A surface that puts clustered negative charge beside positive charge and exposed hydrophobic groups asks several things of a binder at once. On this adenylate kinase from Verrucomicrobiota, a helix runs into a loop rich in carboxylates, with leucines nearby, while another helix presents arginines and a tryptophan. An antibody Fv covering that site has to compensate the polar groups for the water it displaces.

The target sequence was: MNQLRSLNIEHVSLAELIRQEISRGSSLGSTVERTLRQESLLSDETSIALARRWFWSRKPDAGFALTGFPATLLQAKVFDEWLDARDENLTGVIAAADSSESLVEHYRTLGLLLEGEALSAA

The starting Fv was: VH: QVQLVQSGAEVKKPGASVKVSCKASGYTPGYPYIHWVRQAPGQGLEWMGRINLSKGRIKYAPRLQDRVTMTRDTSTSTVYMELSSLRSEDTAVYYCARRGGGAGFMEYWGQGTTVTVSS VL: DVVMTQSPLSLPVTLGQPASISCKSSQSLEDEYRERALNWFQQRPGQSPRRLIYEASNRDSGVPDRFSGSGSGTDFTLKISRVEAEDVGVYYCMQLWQFPLTFGQGTRLEIK

The two are predicted to dock like this:
């Protein structure tokens, strides 16, 4: 109950960030669009670039629920660095069923792993 | 309603250690880092490091990393800064500070703890 | 380490006149994604520092609008449009672009 007092929460997905970047007509958006048209997975570099723009532009007093990122251990370690740079903490992480074991273990080791589905389904 | 309340003034001899406490009330979830900053008499501000009150992660200023130790007690919402092998140039006011709910660091500051190192 | 250089170090000002404090960093405090990682603090005599400005230009709650911050890249400025007696103190810039966090040397504002 009392945890709800900080509920100015932005809900964001990597899919939404992709759509926004493509509609912006940027070089990153063109790269993402070509990659998806070829049915290829986004590289770590590309996923990080998409998330980075959102992370540093988000409202400073809003919490967030983010889905689709990080998807790899490298992405998670980069995300850790961004949170550190803002003196921030994640409240928790819900792993998707297809998450790699190294990614899941990273968050388990940090004491952030939640056993459930709710936030990843959002 | 965030407040940071620090322990009282200390007088120490060179070579001793000092441990300063900072109790955080009105803890804000998501922003658990508390910074330590010191100020020698008539001098500017020097960042000493930070500690995560909830998870215990620490980052020290490189110039001090060999002499500073930061710890925390989650049950009392208190962080501690210990500086060892004290020298006269460690005479300073020691502050704790933290981020609020907004952007940027060090929105809230403790009242300061004067540490005097005299030979 | 990012070196922060303030000028002037001493700033005598007549009441009611403007004041301007410069802060330069040894490297950019922004990039394509991350905006101006710079705060300004005021320390009145005998008091703890107080944050005035975050992200170069945003005033904290309760800070009078005669205070303004500006700048980008490596060059930042704090301005006081009309200095009042209560503004006496030392002003610090601080970069939060990278660790270790570093402050400018401070600018002592006095009434002449």
């Amino acid at each position: 109950m009392n945890q709800l007092r900080s509920l100015n929460i932005e809900h964001v997905s990597l899919a939404e960030l992709i759509r926004q970047e493509i509609s912006r007509g940027s070089s990153l958006g063109s790269t993402v669009e070509r990659t998806l048209r070829q049915e290829s997975l986004l590289s770590d570099e590309t996923s990080i670039a998409l998330a980075r723009r959102w992370f540093w532009s988000r409202k400073p007093d809003a919490g967030f629920a983010l889905t689709g990122f990080p998807a790899t251990l490298l992405q998670a370690k980069v995300f850790d660095e961004w949170l550190d740079a803002r003196d921030e903490n994640l409240t928790g992480v819900i792993a998707a069923a297809d998450s790699s074991e190294s990614l899941v273990e990273h968050y388990r080791t940090l004491g952030l792993l939640l056993e459930g589905e709710a936030l990843s389904a959002a | 309603q965030v407040q940071l309340v620090q322990s009282g003034a200390e007088v120490k001899k060179p070579g001793a250690s000092v441990k300063v406490s900072c109790k955080a009330s009105g803890y804000t979830p998501g922003y658990p880092y508390i910074h330590w900053v010191r100020q020698a008499p008539g001098q500017g501000l020097e960042w000493m490091g930070r500690i995560n009150l909830s998870k215990g992660r620490i980052k020290y200023a490189p110039r001090l990393q060999d002499r500073v130790t930061m710890t925390r007690d989650t049950s009392t919402s208190t962080v501690y800064m210990e500086l060892s092998s004290l020298r006269s140039e460690d005479t300073a006011v020691y502050y704790c500070a933290r981020r609020g709910g907004g952007a940027g660091f060090m929105e809230y500051w403790g009242q300061g703890t004067t540490v005097t190192v005299s030979s | 380490d990012v070196v922060m250089t303030q000028s002037p170090l001493s700033l005598p000002v007549t009441l009611g006149q403007p004041a301007s404090i410069s802060c330069k960093s040894s490297q950019s405090l922004e990039d394509e994604y991350r905006e101006r990682a710079l705060n300004w603090f005021q320390q009145r005599p005998g008091q703890s520092p107080r944050r005035l400005i975050y992200e170069a230009s945003n005033r904290d709650s309760g800070v009078p609008d005669r205070f303004s911050g500006s700048g980008s890249g490596t060059d930042f400025t704090l301005k006081i449009s009309r200095v009042e007696a209560e503004d006496v103190g030392v002003y610090y810039c601080m970069q939060l672009w990278q660790f270790p966090l570093t402050f400018g040397q401070g600018t002592r504002l006095e009434i002449k």

All structures and binding outcomes here were computed from modelled complexes, and none was measured. H: and L: mark the binder's heavy and light chains, and unprefixed residues belong to the target. Numbering is sequential along each chain and follows no antibody scheme. In the starting model, the heavy-chain loops gathered around the stretch from Asp84 to Asn89, and CDR-L1 lay against Arg52, Arg53 and Trp56.

Round 1 combined H:p.Tyr31Phe with L:p.Arg34Phe. H:Tyr31 had hydrogen-bonded to the Pro60 backbone and rested on Glu88, while L:Arg34 lay against Trp56. Introducing the pair gave a large decline in predicted binding relative to the start. No reliable pose emerged, so the missing hydroxyl and the altered partner for Trp56 were both possible causes.

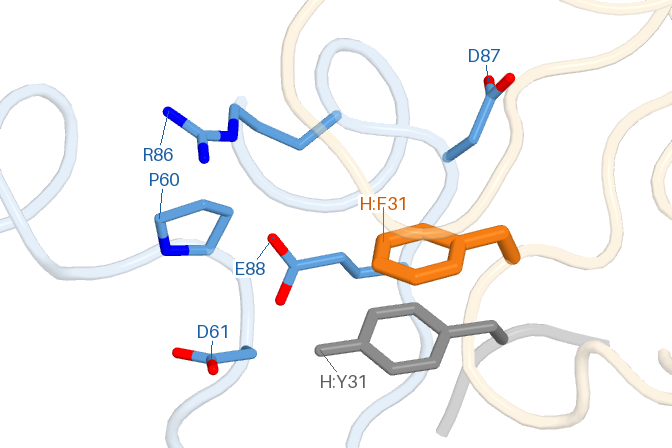
H:p.Tyr31Phe is shown near Pro60 and Glu88, with the old side chain gray, the new one orange and target residues blue. These views use one predicted model apiece and draw its polar contacts as dashes; the description keeps to bonds found in a majority of the models.

Round 2 paired H:p.Arg99Asn with L:p.Tyr33Gly. H:Arg99 had bonded to the backbones of Pro60 and Arg86 and formed a salt bridge with Glu88, despite the like charge of Arg86 nearby. L:Tyr33 had covered Arg52, Arg53 and Trp56. What the mutations did, basically, was reduce predicted binding sharply. The complex could not be placed with confidence, and shortening either side chain might have removed needed support.

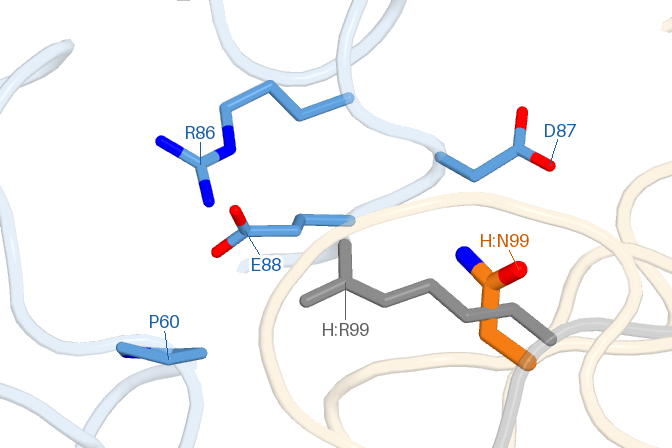
H:p.Arg99Asn is shown with Pro60, Arg86, Asp87 and Glu88.

Round 3 made H:p.Arg57Lys, in CDR-H2, where the arginine had formed a salt bridge with Asp84. Against the target, this variant was predicted to perform on par with the start, which was retained. Lysine kept the bridge and packed against Asp84, although H:Arg50 lost its own bridge to that residue. Either cation seemed adequate here.

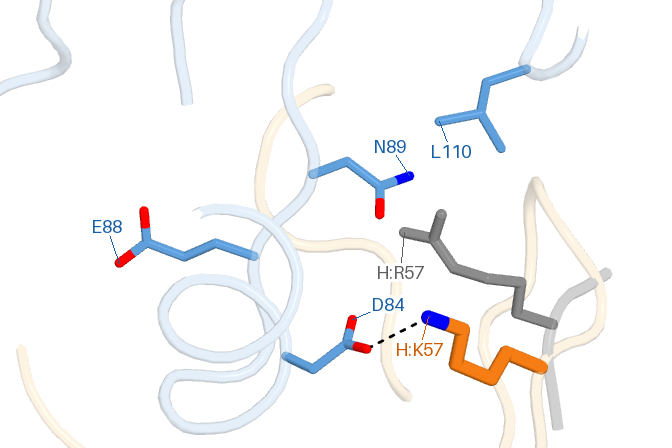
H:p.Arg57Lys is shown with Asp84, Glu88, Asn89 and Leu110.

Round 4 brought H:p.Arg57Leu and L:p.Glu32Tyr, replacing salt-bridge partners of Asp84 and Arg53, respectively. With both introduced, the result was a steep fall in predicted binding. There was no dependable pose to inspect. Losing charge complementarity in separate parts of the site was a plausible cause, though the cost could not be divided between them.

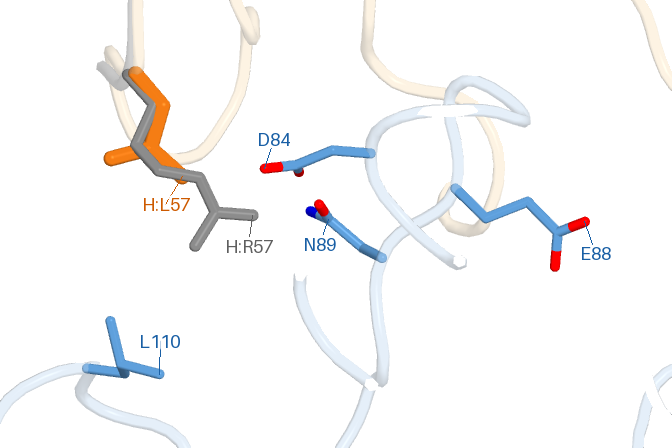
H:p.Arg57Leu is shown near Asp84 and Leu110.

Round 5 joined H:p.Tyr31Leu to H:p.Lys55Ile. The tyrosine had engaged Pro60 and Glu88, whereas H:Lys55 only brushed Asn89 and the segment from Leu110 to Leu112. What this pair did was boost predicted binding, and it became the best design so far. H:Leu31 grazed Asp87 and Glu88, H:Ile55 grazed Asn89 and Leu110, and H:Ser54 lost its hydrogen bond to Asn89. Isoleucine may have suited the leucine-lined edge better than lysine, but these faint contacts did not explain the gain.

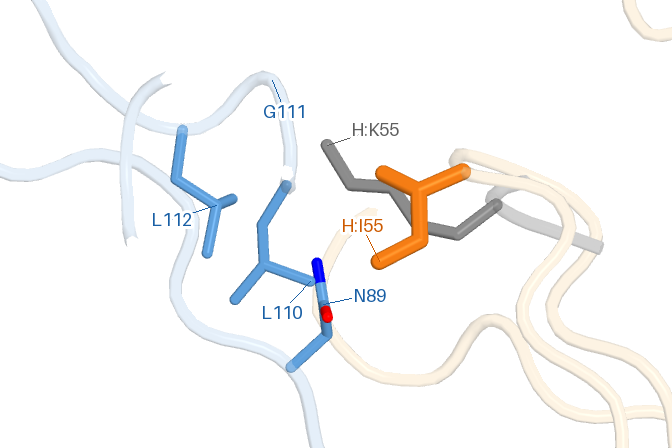
H:p.Lys55Ile is shown with Asn89, Leu110, Gly111 and Leu112.

Round 6 tried H:p.Asn52Thr and L:p.Tyr33Trp on that new background. The asparagine had hydrogen-bonded to Asn89, and the tyrosine had lain across Arg52, Arg53 and Trp56. The variant's modelled binding was level with the best design so far, and it was set aside. Tryptophan covered the same residues, threonine hardly reached Asn89, and L:Glu35 gained a salt bridge with Arg86. That bridge may have offset the hydrogen bonds lost from the heavy chain.

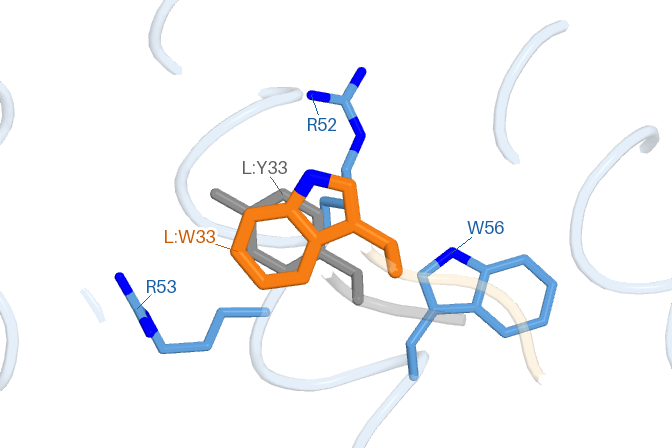
L:p.Tyr33Trp is shown with Arg52, Arg53 and Trp56.

Round 7 combined H:p.Gly30Asn with H:p.Arg57Tyr. The glycine had shared a backbone-to-backbone hydrogen bond with Asn89, and the arginine had paired with Asp84. Introducing these brought a decline in predicted binding. No trustworthy pose was obtained. Asparagine might have disturbed a turn that favored glycine, and tyrosine could not replace the positive charge.

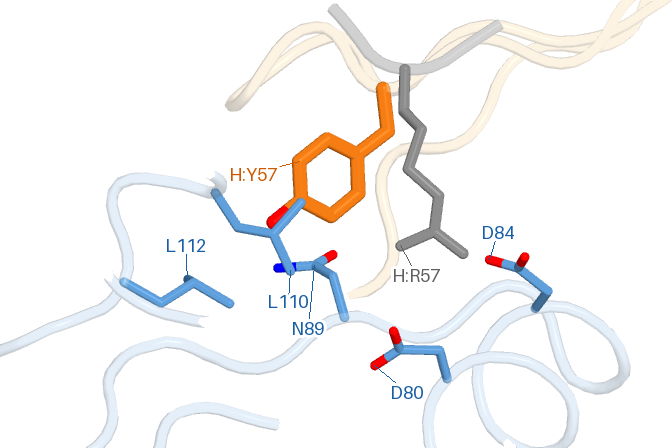
H:p.Arg57Tyr is shown near Asp80, Asp84 and Leu110.

Round 8 made H:p.Pro32Ser in CDR-H1, where the proline ring had rested on Asn89. Its effect was to raise predicted binding, and it was carried forward. The serine backbone now hydrogen-bonded to Asn89, H:Leu31 and H:Tyr33 settled against Glu88, and H:Asn52 packed against Asn89. Proline has no amide hydrogen and restricts the main chain, so replacing it probably supplied a donor and let the loop sit closer.

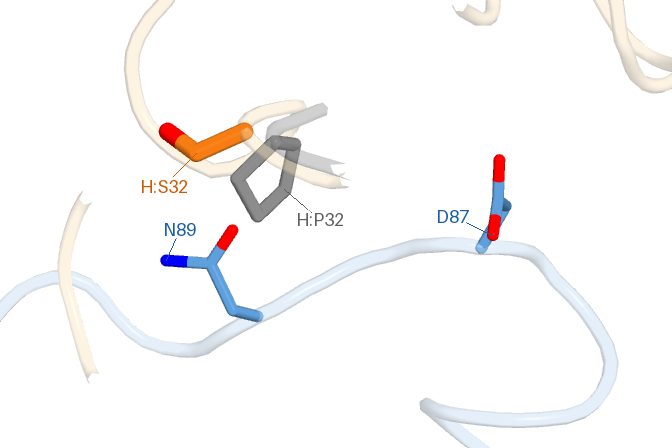
H:p.Pro32Ser is shown with Asp87 and Asn89.

Round 9 applied H:p.Leu31Pro and H:p.Ser32Asp to the neighbors touching Glu88 and Asn89, respectively. Against the target, this variant was predicted to perform worse than the best design so far. Proline packed against Asp87 and Glu88, but aspartate scarcely met Asn89, and the hydrogen bonds from H:Gly30 to Asn89 and H:Tyr33 to Asp84 disappeared. A stiffer backbone, an added negative charge beside an acidic loop, or both could have been responsible.

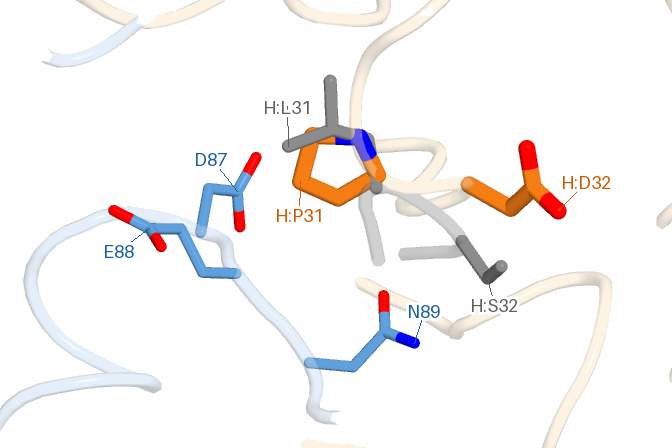
H:p.Leu31Pro and H:p.Ser32Asp are shown with Asp87, Glu88 and Asn89.

Round 10 made L:p.Arg34Gly, at the side chain lying on Trp56. Introducing it produced a large drop in predicted binding. Although no convincing pose remained, the single mutation tied the loss to this position. Arginine's long chain and flat cationic head suit an indole ring, and glycine may also have loosened the loop. Round 1, with phenylalanine here, was consistent with a preference for arginine.

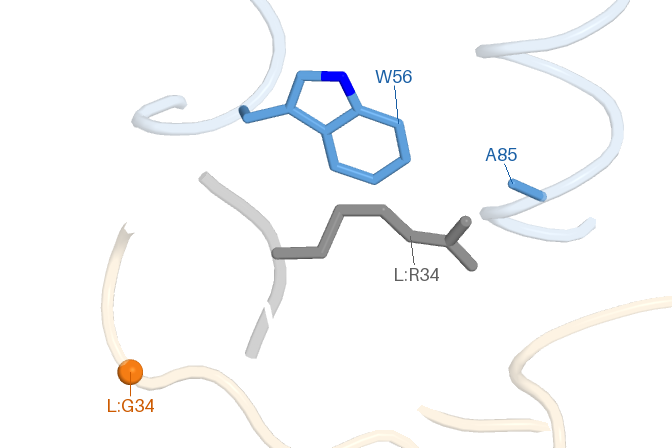
L:p.Arg34Gly is shown with Trp56 and Ala85, with the variant laid onto the earlier design's pose.

Round 11 paired H:p.Arg50Asn with H:p.Arg57Lys. H:Arg50 had bridged to Asp84 and Asp87 and bonded to the Asp84 backbone, while H:Arg57 bridged to Asp84 and by now touched Leu110. What the pair did was improve predicted binding, and both mutations were kept. H:Asn50 made no persistent target contact, H:Lys57 held the Asp84 bridge, and H:Lys59 gained one. Removing a bulky arginine may have relieved crowding among cations around Asp84. The lysine mutation alone had been neutral, but on an earlier background, so the credit stayed with the pair.

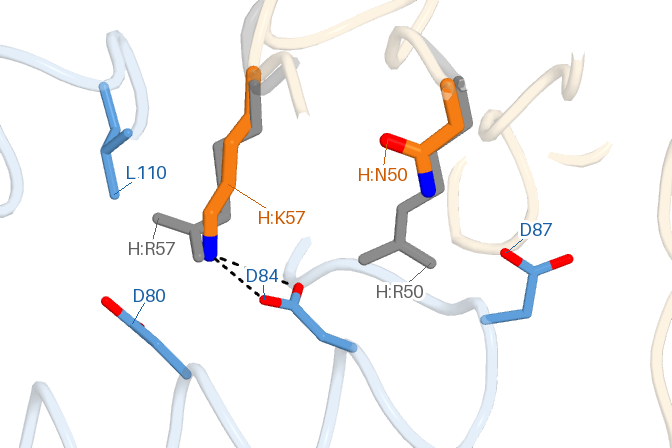
H:p.Arg57Lys and H:p.Arg50Asn are shown with Asp80, Asp84, Asp87 and Leu110.

Round 12 made L:p.Tyr33Gln, replacing the ring that spanned Arg52, Arg53 and Trp56. The variant was computed to perform on par with the best design so far and was not adopted. Glutamine hydrogen-bonded to Arg52, which also gained a salt bridge from L:Asp31. Polar contacts apparently made up for the lost packing.

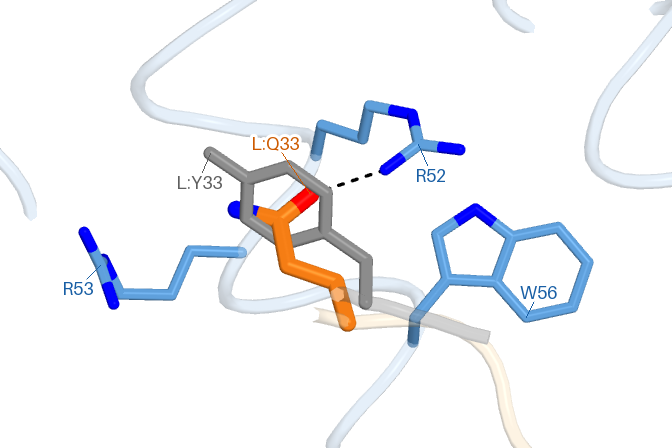
L:p.Tyr33Gln is shown with Arg52, Arg53 and Trp56.

Round 13 combined H:p.Ser32Ala with H:p.His35Trp. The serine had bonded to Asn89 through its backbone, and the histidine had both hydrogen-bonded to and packed against Asp87. Putting these in gave a severe decline in predicted binding. The pose was left uncertain. Since alanine retains the backbone amide, a bulky indole crowding Asp87 seemed the likelier cause, though neither mutation was tested alone.

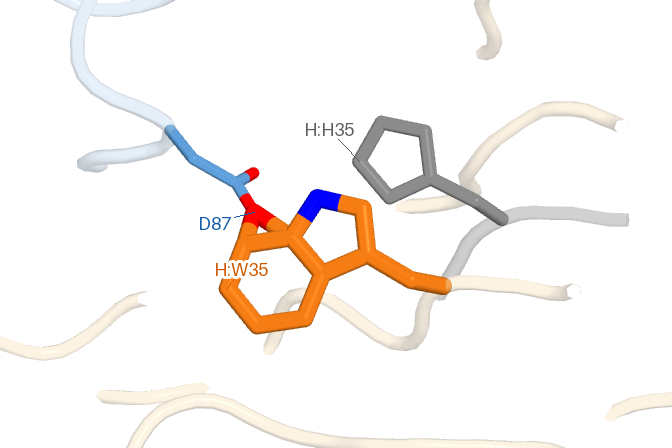
H:p.His35Trp is shown with Asp87.

Round 14 tried L:p.Tyr33Val, again at the ring over Arg52, Arg53 and Trp56. Basically, this left predicted binding as it was, and tyrosine stayed. Valine touched the arginines but no longer packed against Trp56, and L:Asp31 again paired with Arg52. The ring's contact with Trp56 therefore looked dispensable.

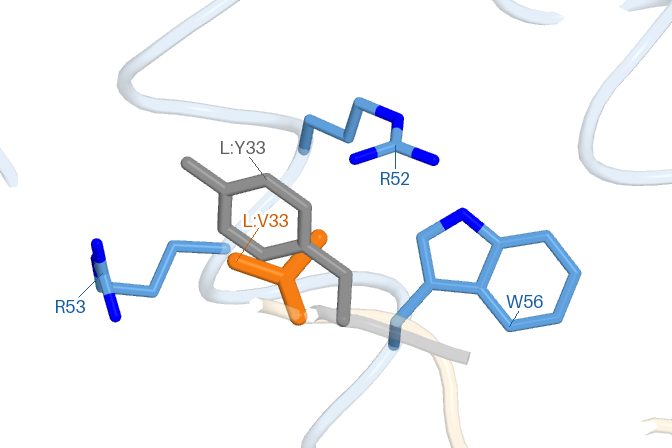
L:p.Tyr33Val is shown with Arg52, Arg53 and Trp56.

Round 15 joined H:p.Gly101Arg to L:p.Tyr33Glu. The CDR-H3 glycine had skimmed Pro60 and Asp61, and the tyrosine had covered the same helical patch as before. Against the target, the variant was predicted to match the best design so far, which remained unchanged. H:Arg101 still made only glancing contact. L:Glu33 packed against Arg53 and, along with L:Asp31, formed a salt bridge to Arg52. Such bridges may have gained little after the cost of shedding water.

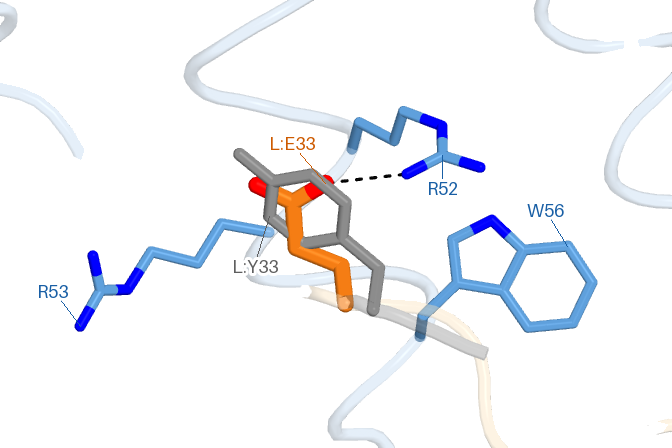
L:p.Tyr33Glu is shown with Arg52, Arg53 and Trp56.

Round 16 brought H:p.Leu31Ile and H:p.Ser32Lys, where leucine had rested on Glu88 and serine had bonded to Asn89. Introducing them gave weaker predicted binding. Isoleucine only brushed Asp61 and lysine only brushed Asn89. H:Gly30 lost its bond to Asn89, and packing was lost between H:Asn52 and Asn89 and between H:Ile55 and Leu112. Branching near the backbone or lysine's length may have unseated the loop, even though the added charge opposed that of the target's acids.

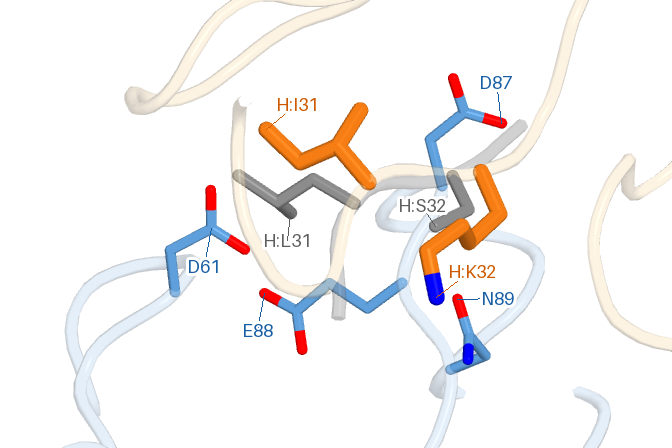
H:p.Leu31Ile and H:p.Ser32Lys are shown with Asp61, Asp87, Glu88 and Asn89.

Round 17 made H:p.Lys57Tyr, at a salt-bridge partner of Asp84. What it did was reduce predicted binding. Tyrosine lay against Leu110 and the bridge was gone, suggesting that hydrophobic contact could not replace the charge. That reading also fitted rounds 4 and 7, where uncharged residues occupied this position.

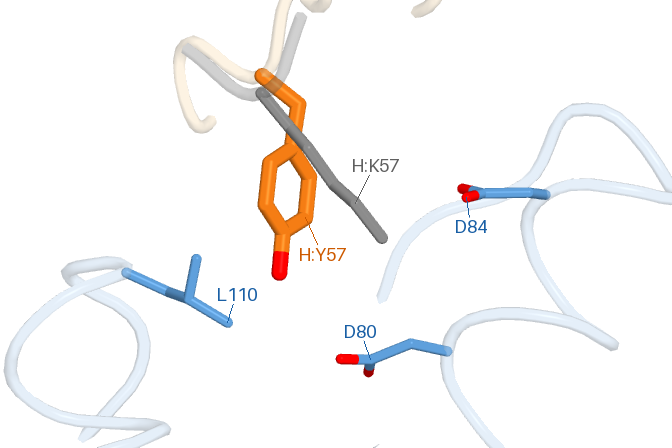
H:p.Lys57Tyr is shown with Asp80, Asp84 and Leu110.

The best design overall was the round 11 variant, carrying H:p.Tyr31Leu, H:p.Pro32Ser, H:p.Arg50Asn, H:p.Lys55Ile and H:p.Arg57Lys with an unchanged light chain. Its predicted binding ranked far above that of the start, and its interface was modelled with moderate confidence.

Its sequence was: VH: QVQLVQSGAEVKKPGASVKVSCKASGYTPGLSYIHWVRQAPGQGLEWMGNINLSIGKIKYAPRLQDRVTMTRDTSTSTVYMELSSLRSEDTAVYYCARRGGGAGFMEYWGQGTTVTVSS VL: DVVMTQSPLSLPVTLGQPASISCKSSQSLEDEYRERALNWFQQRPGQSPRRLIYEASNRDSGVPDRFSGSGSGTDFTLKISRVEAEDVGVYYCMQLWQFPLTFGQGTRLEIK

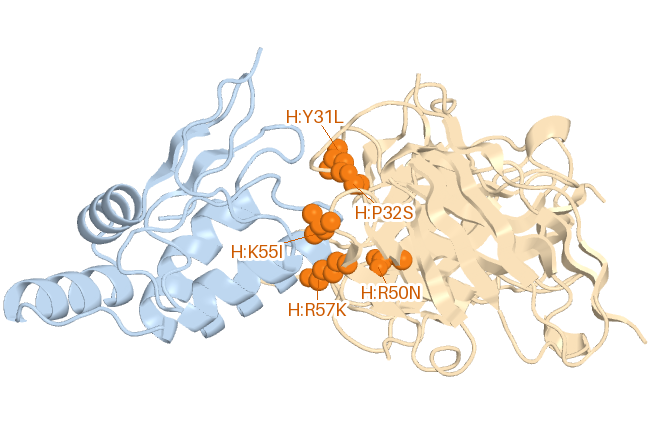
The whole final complex is shown with the target pale blue, the binder pale orange and side chains that differ from the start as orange spheres.

The predictions favored a binder that fitted CDR-H1 closely to the target's acidic loop. That meant backbone hydrogen bonds to Asn89 from H:Pro29, H:Gly30 and a small residue, serine, at H:32, with H:Leu31 against Glu88. H:Asn52 and H:Ser54 also bonded to Asn89, and hydrophobic H:Ile55 met Leu112. Asp84 was best served by a cation at H:57, supported by H:Lys59 and H:Tyr33, with a smaller neutral residue at H:50. H:His35, H:Arg99 and H:Phe105 surrounded Asp87, though their individual contributions were not isolated.

On the light chain, the predictions favored arginine at L:34 against Trp56, while L:33 accepted aromatic, aliphatic, polar and acidic side chains. They argued most directly against glycine at L:34, tyrosine at H:57 and proline at H:32. Paired mutations gave more tentative reasons to avoid enlarging H:His35, shortening H:Arg99, or combining a rigid or beta-branched residue at H:31 with a charged one at H:32.